# Fitting a nanobody to a bacterial alpha/beta hydrolase

The surface this nanobody covers on its target, a bacterial alpha/beta hydrolase, has three main parts. There is an N-terminal loop carrying arginines, a set of strands with exposed aromatic side chains, and a helix that mixes hydrophobic and polar residues.

The target sequence: MRFRAAEWHIDPHKIGVLGFSAGGHLVAATSVHFDKRLYADVDAADKVSCRPDFAVALYPGHLSVKAGSLDLTPDIASHITPQTPPTFLLQNENDNVDTIWDSLTYYAALIKVHVPVEFHSYAEGGHAFGLRRTKYPATAWPQLVEIWLQTIGMTSN

The starting nanobody, 120 residues long: QVQLQESGGGSVQAGGSLRLSCVASGSTDGILIMDWYRQAPGKQRELVAGILLETVKSYGDFVKGRFTISRDNAKNTVYLQMDSLKPEDTAVYYCAASVLGDDDPIERYWGHGTQVTVSS

Predicted starting complex, target first:
């Protein structure tokens, strides 16, 4: 079974979502819409809310209306609230598949509504590095996420 | 294409211990999450433990400190140490993995399961 994002249960009542590229867009969409589609692929035992407790979006696409714009797509923009989950973003400036403006724009919008957000951007490293380790600092994202989850209280020290 | 093979199940008396292993083979470079689920007859499959990335661990409420998940990435193996076993822990235990593909899709794979039986 294929998914664009992974769901992670910290415990029965704490759920995170992680996504890459187009899955990173889905993570953002899930964070601002409590859509049943991704929820149906997840254990429905969390009957109180479909809202993720945290979101991780790696090199996401389709968030800005276009490169060079700080305007979010209307679907995302109209649903960002202070209840949007804490978010980890990472995208390289030289991403030539999904523009850095996608993360920049989403980051700025989350700040405006006081959603806790951490953003990592580096000059080089490109797109779609996934779990591959290279010399580029963006490929250390797994360790950054692990530490971030601790700092936002999702995991124990 | 990932294949998961559980081992280490069996029968034990209440209070005993078992260690389950799950070996992943095939295209294992993209394994993002490894989990243990269990299913008792007539019950829904439920999360026992999971490990995200290298070290972020999660446990079901019923575990209450009795089980420990660990992962050896060099061997593509996840372990579940089960201590202080109770008859209520009797179930088929399944290994699962979420795997990141080349175009960043995430695929979910399941093992065949291993039976754990705890007698009073």
């Amino acid at each position: 079974m294929r998914f664009r994002a992974a769901e992670w249960h910290i415990d029965p009542h704490k759920i995170g979502v992680l996504g890459f590229s187009a899955g990173g867009h889905l993570v953002a969409a899930t964070s601002v819409h409590f859509d049943k589609r991704l929820y149906a692929d997840v254990d429905a035992a969390d009957k109180v809310s479909c809202r993720p407790d945290f979101a991780v979006a790696l090199y996401p696409g389709h968030l800005s209306v276009k490169a060079g714009s700080l305007d979010l797509t209307p679907d995302i923009a109209s649903h960002i609230t202070p209840q949007t989950p804490p978010t980890f973003l990472l995208q390289n400036e030289n991403d030539n598949v999904d523009t850095i403006w996608d993360s920049l724009t989403y980051y700025a919008a989350l700040i405006k509504v006081h959603v806790p957000v951490e953003f990592h951007s580096y000059a080089e490293g490109g797109h779609a590095f996934g779990l591959r380790r290279t010399k580029y600092p963006a490929t250390a994202w797994p360790q950054l996420v692990e530490i971030w989850l601790q700092t936002i209280g999702m995991t124990s020290n | 294409q990932v294949q998961l093979q559980e081992s280490g199940g069996g029968s034990v008396q209440a209070g005993g211990s078992l260690r389950l292993s799950c070996v992943a083979s095939g295209s294992t470079d993209g394994i993002l999450i490894m989990d243990w689920y269990r299913q008792a007859p007539g019950k829904q499959r439920e999360l026992v433990a999971g490990i995200l990335l290298e070290t972020v661990k999660s446990y079901g409420d019923f575990v209450k400190g009795r089980f420990t998940i660990s992962r050896d990435n060099a061997k593509n193996t996840v372990y579940l140490q089960m201590d202080s076993l109770k008859p209520e822990d009797t179930a088929v235990y399944y290994c699962a993995a979420s795997v990141l593909g080349d175009d960043d899709p995430i695929e979910r794979y399941w093992g065949h399961g291993t039976q754990v039986t705890v007698s009073s």

Numbering runs sequentially along each chain and follows no antibody scheme. At the start, the binder's CDR2 loop lies against the target helix from Trp141 to Leu149 and shares target Trp8 with CDR1. CDR3 follows the target's N-terminus and covers target Phe20.

Each step makes one or more substitutions in the baseline, the best binder so far, and only an improvement is carried forward. All structures and binding effects here come from computation, not from experiment.

## CDR2 on the helix, CDR3 at the N-terminus

In step 1, the variant with isoleucine 33 to methionine, leucine 52 to phenylalanine and leucine 53 to phenylalanine is predicted to engage the target less strongly than the baseline does. Positions 33 and 52 keep their partners, including target Trp8. Phe53, however, leaves target Val145 and Glu146 and reaches Leu131, while binder Glu54 loses its backbone hydrogen bond to the helix. Adjacent rings may crowd the loop, though no substitution is isolated here.

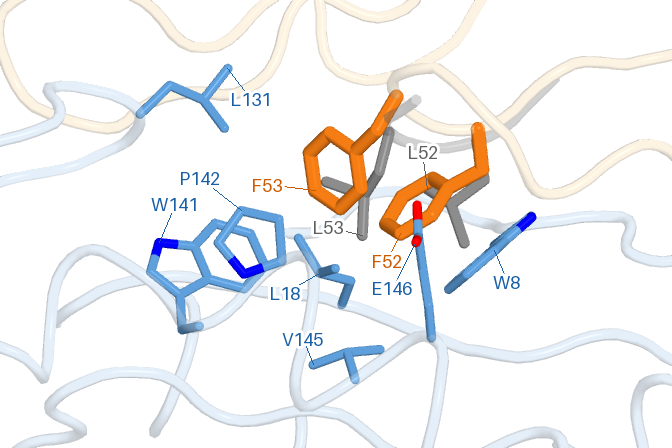
Leucine 53 to phenylalanine and leucine 52 to phenylalanine, with old side chains gray, new ones orange, and target residues including Trp8, Trp141 and Glu146 blue. Dashes in these pictures mark polar contacts in a single prediction; some don't hold up in repeat predictions, and the text doesn't count them.

In terms of predicted binding, step 2, leucine 53 to valine with aspartate 104 to glycine, is neither a gain nor a loss. The binder shifts its position, and Val53 retains only target Pro142. Gly104 gives up the aspartate's contacts with target Phe20, Ser21 and Tyr59. Either these matter little, or new contacts, such as binder Leu32 against target Trp141, make up for them.

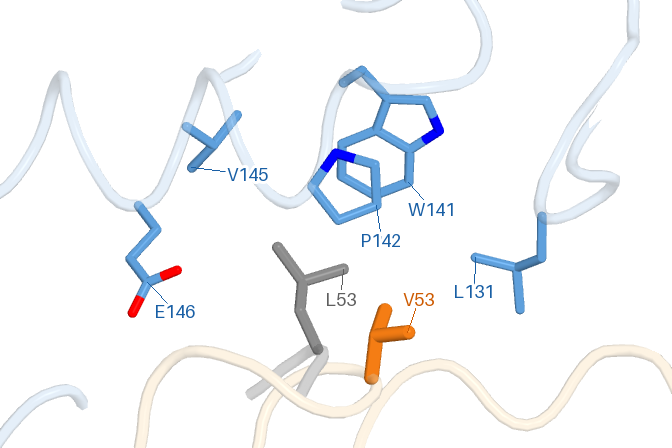
Leucine 53 to valine, beside target Trp141, Pro142 and Val145.

With leucine 53 to phenylalanine alone in step 3, modelled affinity stays about where it was. The ring touches the same target residues as the leucine: Trp141, Pro142, Val145 and Glu146. This patch seems to accept a phenylalanine, so the loss in step 1 probably involves the other substitutions or their combination.

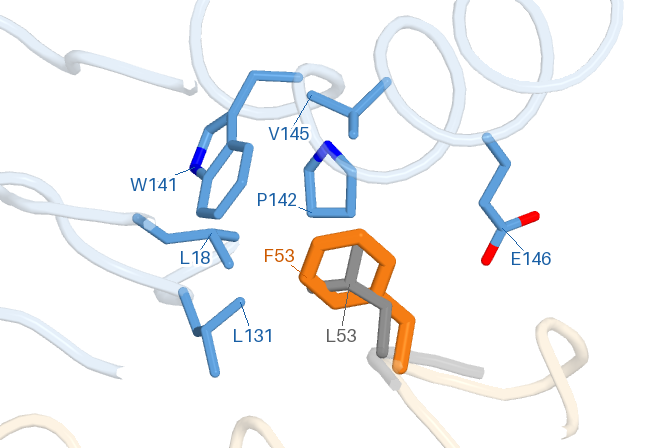
Leucine 53 to phenylalanine, with target Trp141, Pro142, Val145 and Glu146.

In silico, step 4, isoleucine 106 to glutamate with arginine 108 to lysine, should lower affinity. Binder Ile106 and Arg108 form backbone hydrogen bonds with target Phe3 and Met1, respectively, and these disappear as the binder shifts. Glu106 also loses the isoleucine's contact with target Ala5 and Phe20. A carboxylate is plausibly a poor match for such nonpolar neighbors, although the lysine may share the blame.

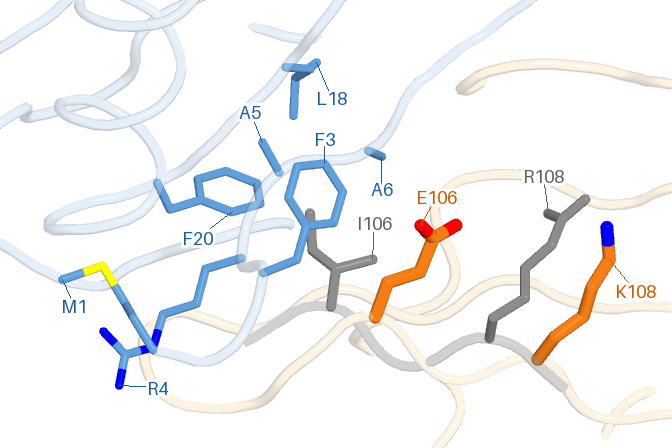
Isoleucine 106 to glutamate and arginine 108 to lysine, near target Met1, Phe3, Ala6 and Phe20.

The summary for step 5, leucine 53 to valine alone, is a predicted neutral change. The shorter side chain again reaches only target Pro142, and some hydrogen bonding to target Glu146 goes. Binder Leu32 and Thr55 find new contacts on the helix, which may compensate. The match with step 2 suggests that binder Asp104 contributes little in this setting.

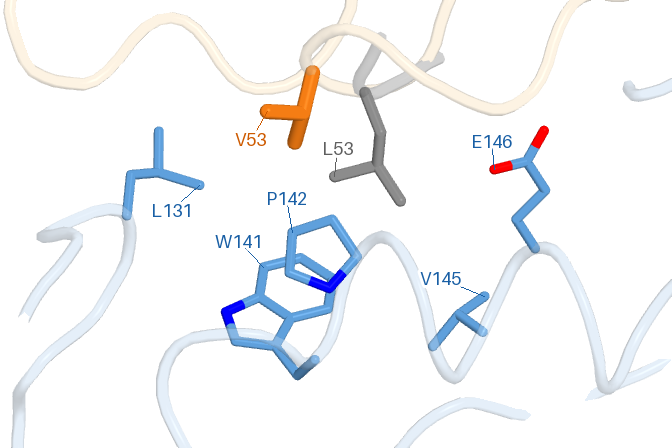
Leucine 53 to valine, facing target Trp141, Pro142, Val145 and Glu146.

As a result of glutamate 54 to leucine in step 6, predicted affinity is gained. The glutamate offers only a backbone hydrogen bond to target Glu146. Leucine preserves that bond and lays its side chain against target Pro142, Gln143 and Glu146. The likely benefit is more buried surface, together with the removal of a negative charge beside an acidic target residue. Leu54 joins the baseline.

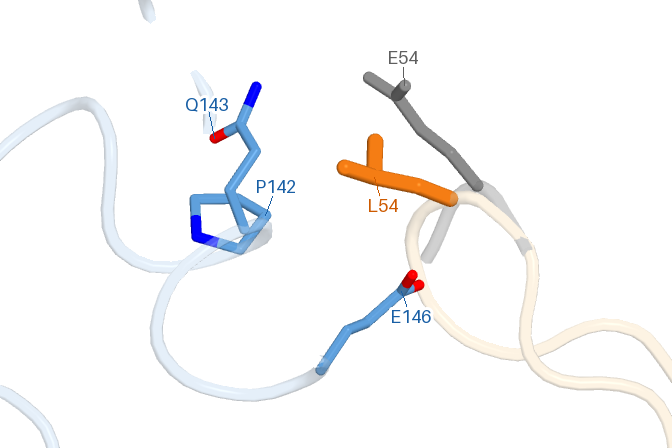
Glutamate 54 to leucine, with target Pro142, Gln143 and Glu146.

The step 7 variant, with isoleucine 33 to arginine, leucine 54 to glutamate and threonine 55 to serine, is expected to engage the target less strongly than this new baseline. Arg33 still touches target Trp8, and Ser55 reproduces the threonine's hydrogen bonds to target Glu146. The visible loss is the packing at position 54, which agrees with step 6, though the other substitutions could add to the cost.

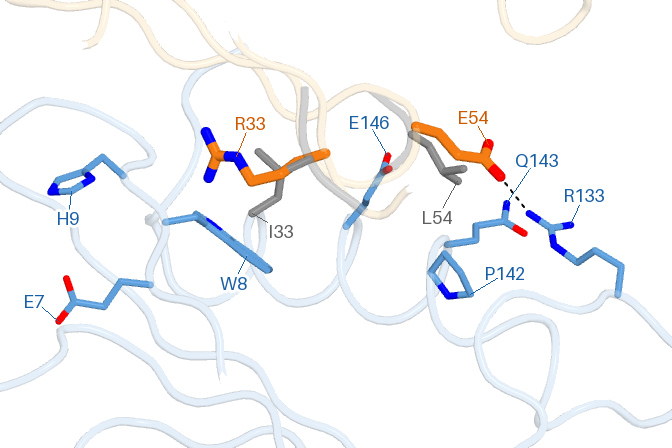
Leucine 54 to glutamate and isoleucine 33 to arginine, with target Trp8, Pro142, Gln143 and Glu146.

## The strands and the neighborhood of target Arg2

For computed binding, step 8, which combines leucine 53 to arginine, leucine 100 to isoleucine and glutamate 107 to aspartate, is a large move backward. The variant cannot be placed reliably on the target, so only the old contacts offer clues. Binder Leu53 lies against target Trp141 and Val145, Leu100 covers target Phe20, and Glu107 forms a salt bridge with target Arg2. A charge on the hydrophobic patch, altered branching or a shorter acid could each be disruptive.

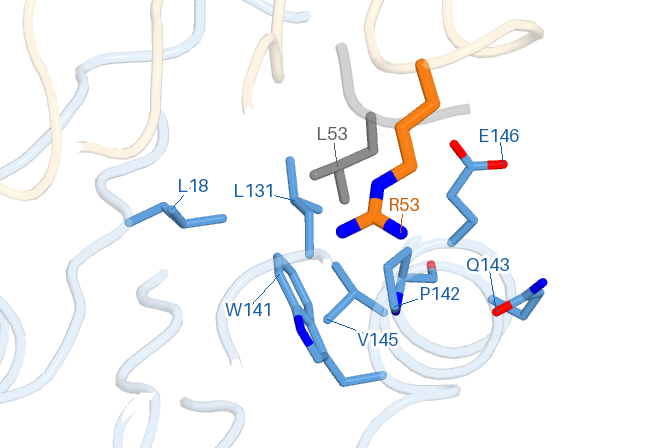
Leucine 53 to arginine, overlaid on the earlier design's pose near target Trp141, Val145 and Glu146.

With serine 58 to threonine, leucine 100 to alanine and aspartate 104 to glutamate in step 9, predicted affinity falls. Thr58 extends the serine's contacts with target His9 and Ile10. But Ala100 no longer reaches target Gly130, and Glu104 finds no stable partner where the aspartate touches target Phe20 and Ser21. Thinner CDR3 coverage of this area is a reasonable explanation.

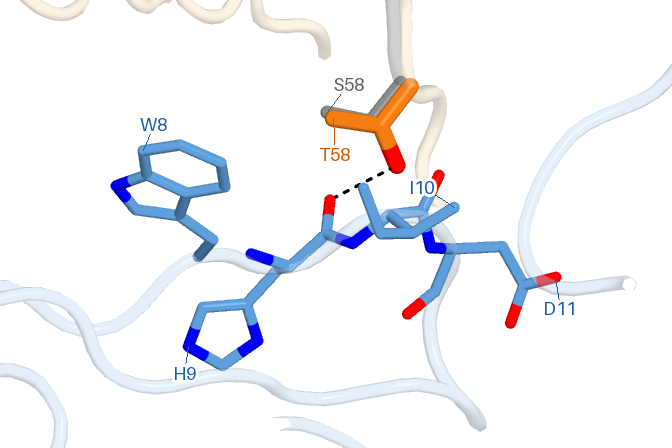
Serine 58 to threonine, alongside target Trp8, His9, Ile10 and Asp11.

According to the calculations, step 10, isoleucine 33 to methionine, valine 56 to isoleucine and proline 105 to glutamate, should raise affinity. Met33 stays on target Trp8, while Ile56 leaves that ring but keeps target Glu146 and Thr155. The clearest difference is at 105: proline merely rests against target Arg2, whereas glutamate forms salt bridges with target Arg2 and Arg4. An acid appears well suited to this basic stretch. All three substitutions enter the baseline.

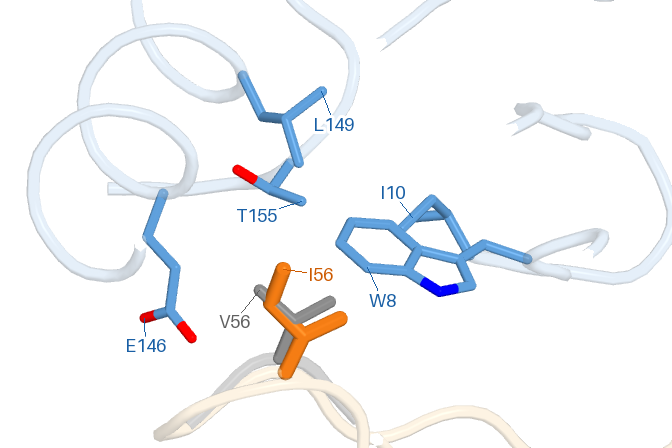
Valine 56 to isoleucine, among target Trp8, Ile10, Glu146, Leu149 and Thr155.

## The helix and the loops beside it

In step 11, the variant carrying leucine 54 to tyrosine, threonine 55 to valine and aspartate 104 to serine is modelled as engaging the target far less strongly. Tyr54 fails to settle on the helix, and Val55, which has no hydroxyl, touches target Glu146 without any of the threonine's hydrogen bonds. Ser104 keeps target Phe20 but loses Ser21 and Tyr59. Since glycine is tolerated at 104 in step 2, the disturbed CDR2 is the likelier cause.

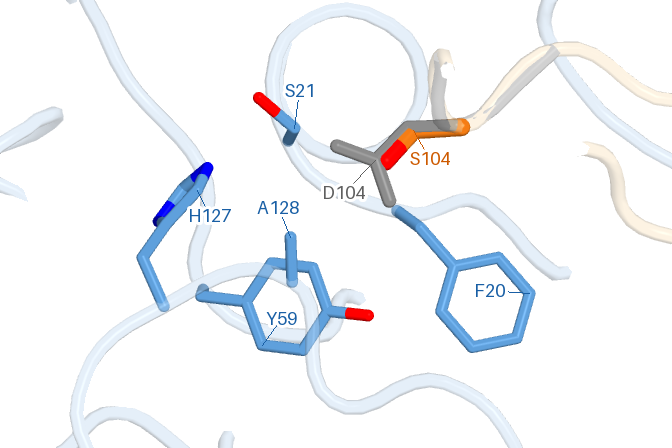
Aspartate 104 to serine, near target Phe20, Ser21 and Tyr59.

In terms of predicted binding, glycine 30 to tryptophan in step 12 is a large loss. The glycine only grazes target Leu131, while the tryptophan spreads over the target loop from Phe129 to Arg132. Meanwhile, binder Leu53 loses target Trp8 and Glu146, and binder Leu54 loses target Pro142. The bulky ring seems to gain its contacts by pulling CDR2 out of place, so added contact in one spot can be a poor trade.

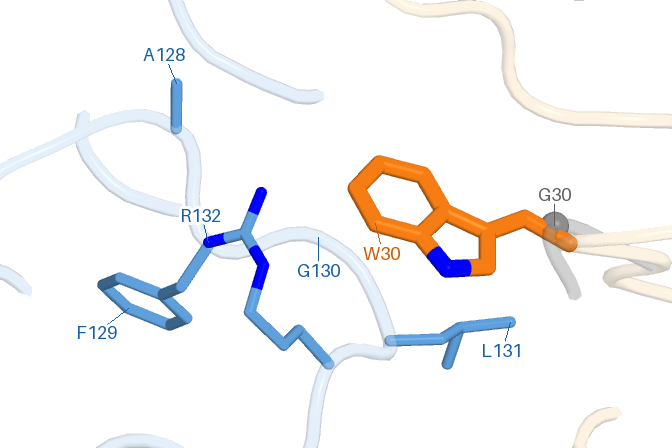
Glycine 30 to tryptophan, with target Phe129, Gly130, Leu131 and Arg132.

## The N-terminal arginines and the CDR2 patch

With leucine 53 to valine and glutamate 105 to isoleucine in step 13, computed affinity drops. Val53 keeps target Trp8 but trades Trp141, Val145 and Glu146 for Pro142. Ile105 touches target Arg2 but cannot form salt bridges. Valine at 53 is neutral on the earlier baseline, so suspicion falls mainly on the lost charge.

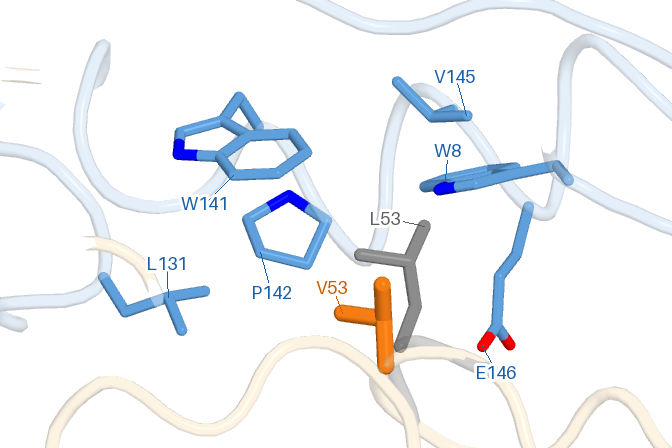
Leucine 53 to valine, with target Trp8, Trp141, Pro142 and Val145.

In silico, glutamate 105 to proline alone in step 14 should lower affinity. The salt bridges to target Arg2 and Arg4 vanish, and the neighbors loosen too: binder Asp103 loses its bridge to target Arg2, and binder Arg108 its backbone bond to target Met1. This reversal isolates position 105 and supports the glutamate as a contributor to the gain in step 10.

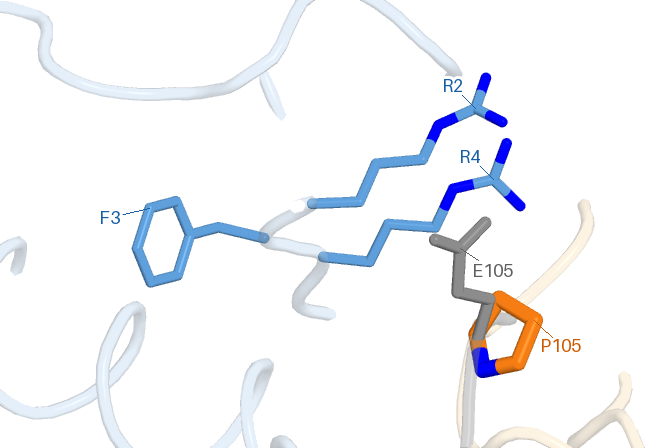
Glutamate 105 to proline, beside target Arg2, Phe3 and Arg4.

The summary for step 15, leucine 54 to glutamate, isoleucine 56 to valine and glutamate 107 to proline, is a severe predicted setback. No trustworthy binding arrangement emerges, so new contacts cannot explain it. The variant undoes the favorable Leu54 and removes an acid that pairs with target Arg2. Proline may also constrain the CDR3 backbone where it follows the target's N-terminus.

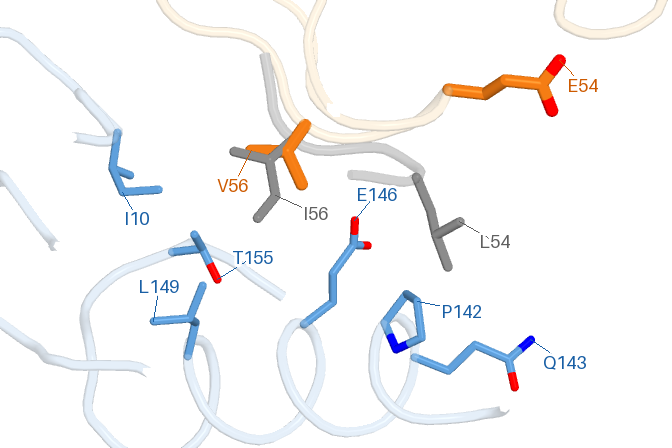
Isoleucine 56 to valine and leucine 54 to glutamate, overlaid on the earlier design's pose near target Pro142, Glu146 and Thr155.

## Between the helix and target Trp8

As a result of glycine 30 to isoleucine, isoleucine 31 to glutamate and leucine 53 to tryptophan in step 16, much predicted affinity is lost. Positions 30 and 31 still only brush target Leu131. Trp53 moves off target Val145 and Glu146 toward Leu131, and binder Leu54 loses its backbone bond and its contact with target Pro142 and Gln143. The pattern recalls step 1 and suggests that too much bulk dislodges CDR2.

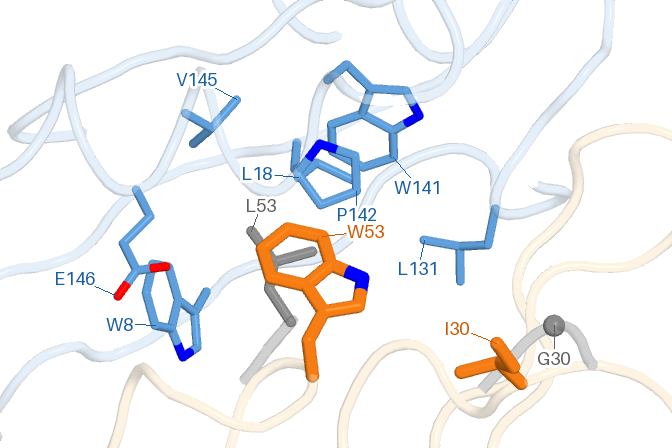
Leucine 53 to tryptophan and glycine 30 to isoleucine, with target Leu131, Trp141, Pro142 and Glu146.

The step 17 variant, with leucine 53 to methionine, leucine 54 to methionine and arginine 108 to lysine, is predicted to hold the target far more weakly than the baseline does. Met53 loses target Trp8 and Glu146, and Met54 scarcely meets the helix. Lys108 preserves the backbone bond to target Met1, but binder Glu105 loses its bridge to target Arg4. These substitutions look conservative, yet flexible methionines may not reproduce the fit of branched leucines.

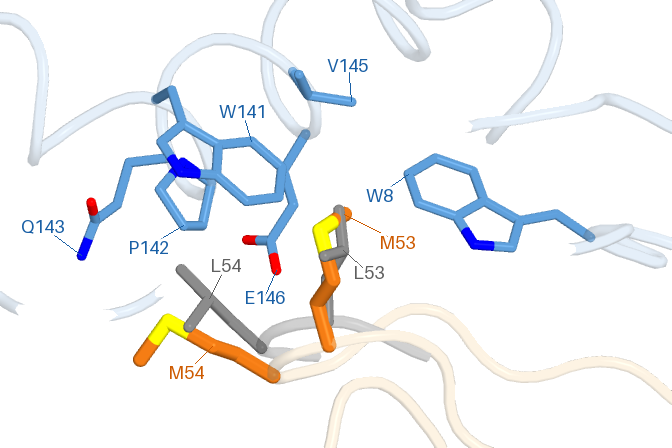
Leucine 53 to methionine and leucine 54 to methionine, with target Trp8, Trp141, Gln143 and Glu146.

In terms of modelled binding, step 18, leucine 52 to phenylalanine with serine 98 to arginine, is an improvement. Phe52 rests on target Trp8, as the leucine does. Ser98 has no lasting target contact, whereas the long arginine forms a salt bridge with target Asp43 and a hydrogen bond to the backbone of target Glu7. That new polar anchor is a plausible explanation, but neither substitution is tested alone. Both are kept.

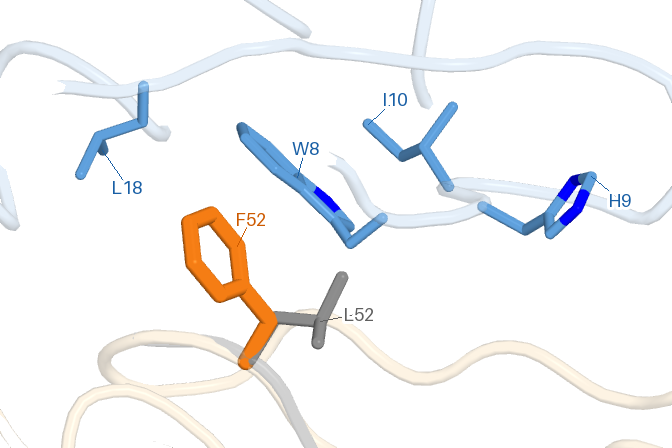
Leucine 52 to phenylalanine, with target Trp8, His9, Ile10 and Leu18.

## The whole interface

The design from step 18 is the best overall, and its predicted binding is far better than that of the starting nanobody. It differs from the start at Met33, Phe52, Leu54, Ile56, Arg98 and Glu105.

The final sequence: QVQLQESGGGSVQAGGSLRLSCVASGSTDGILMMDWYRQAPGKQRELVAGIFLLTIKSYGDFVKGRFTISRDNAKNTVYLQMDSLKPEDTAVYYCAARVLGDDDEIERYWGHGTQVTVSS

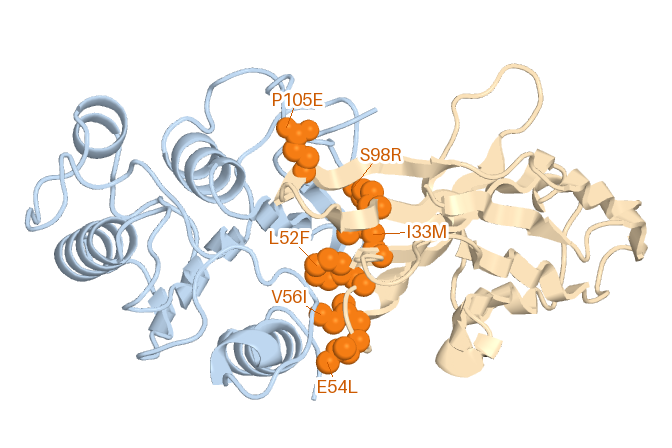
The final complex, with the target pale blue, the binder pale orange and the side chains that differ from the start as orange spheres.

On the target helix, the predictions favor medium-sized hydrophobic side chains: leucine at binder position 54, and leucine at 53, where valine and phenylalanine are also tolerated on the starting design. A small hydroxyl-bearing residue at 55 supplies hydrogen bonds to target Glu146. Nonpolar residues at binder 33 and 52 cover target Trp8, and leucines at 32 and 100 cover target Phe20.

In CDR3, the predictions favor complementary charge, with glutamates at 105 and 107 facing the target's N-terminal arginines and, less certainly, arginine at 98 facing target Asp43. Binder Ile106 and Arg108 are worth keeping for their backbone pairing with the N-terminus.

The changes to avoid, by these calculations, are tryptophan at 30, glutamate at 54 and loss of the acid at 105. Arginine or tryptophan at 53, methionines at 53 and 54, and an acid at 106 also look risky, though each appears only in combination. New contacts seem to pay off when they leave CDR2 seated on the helix.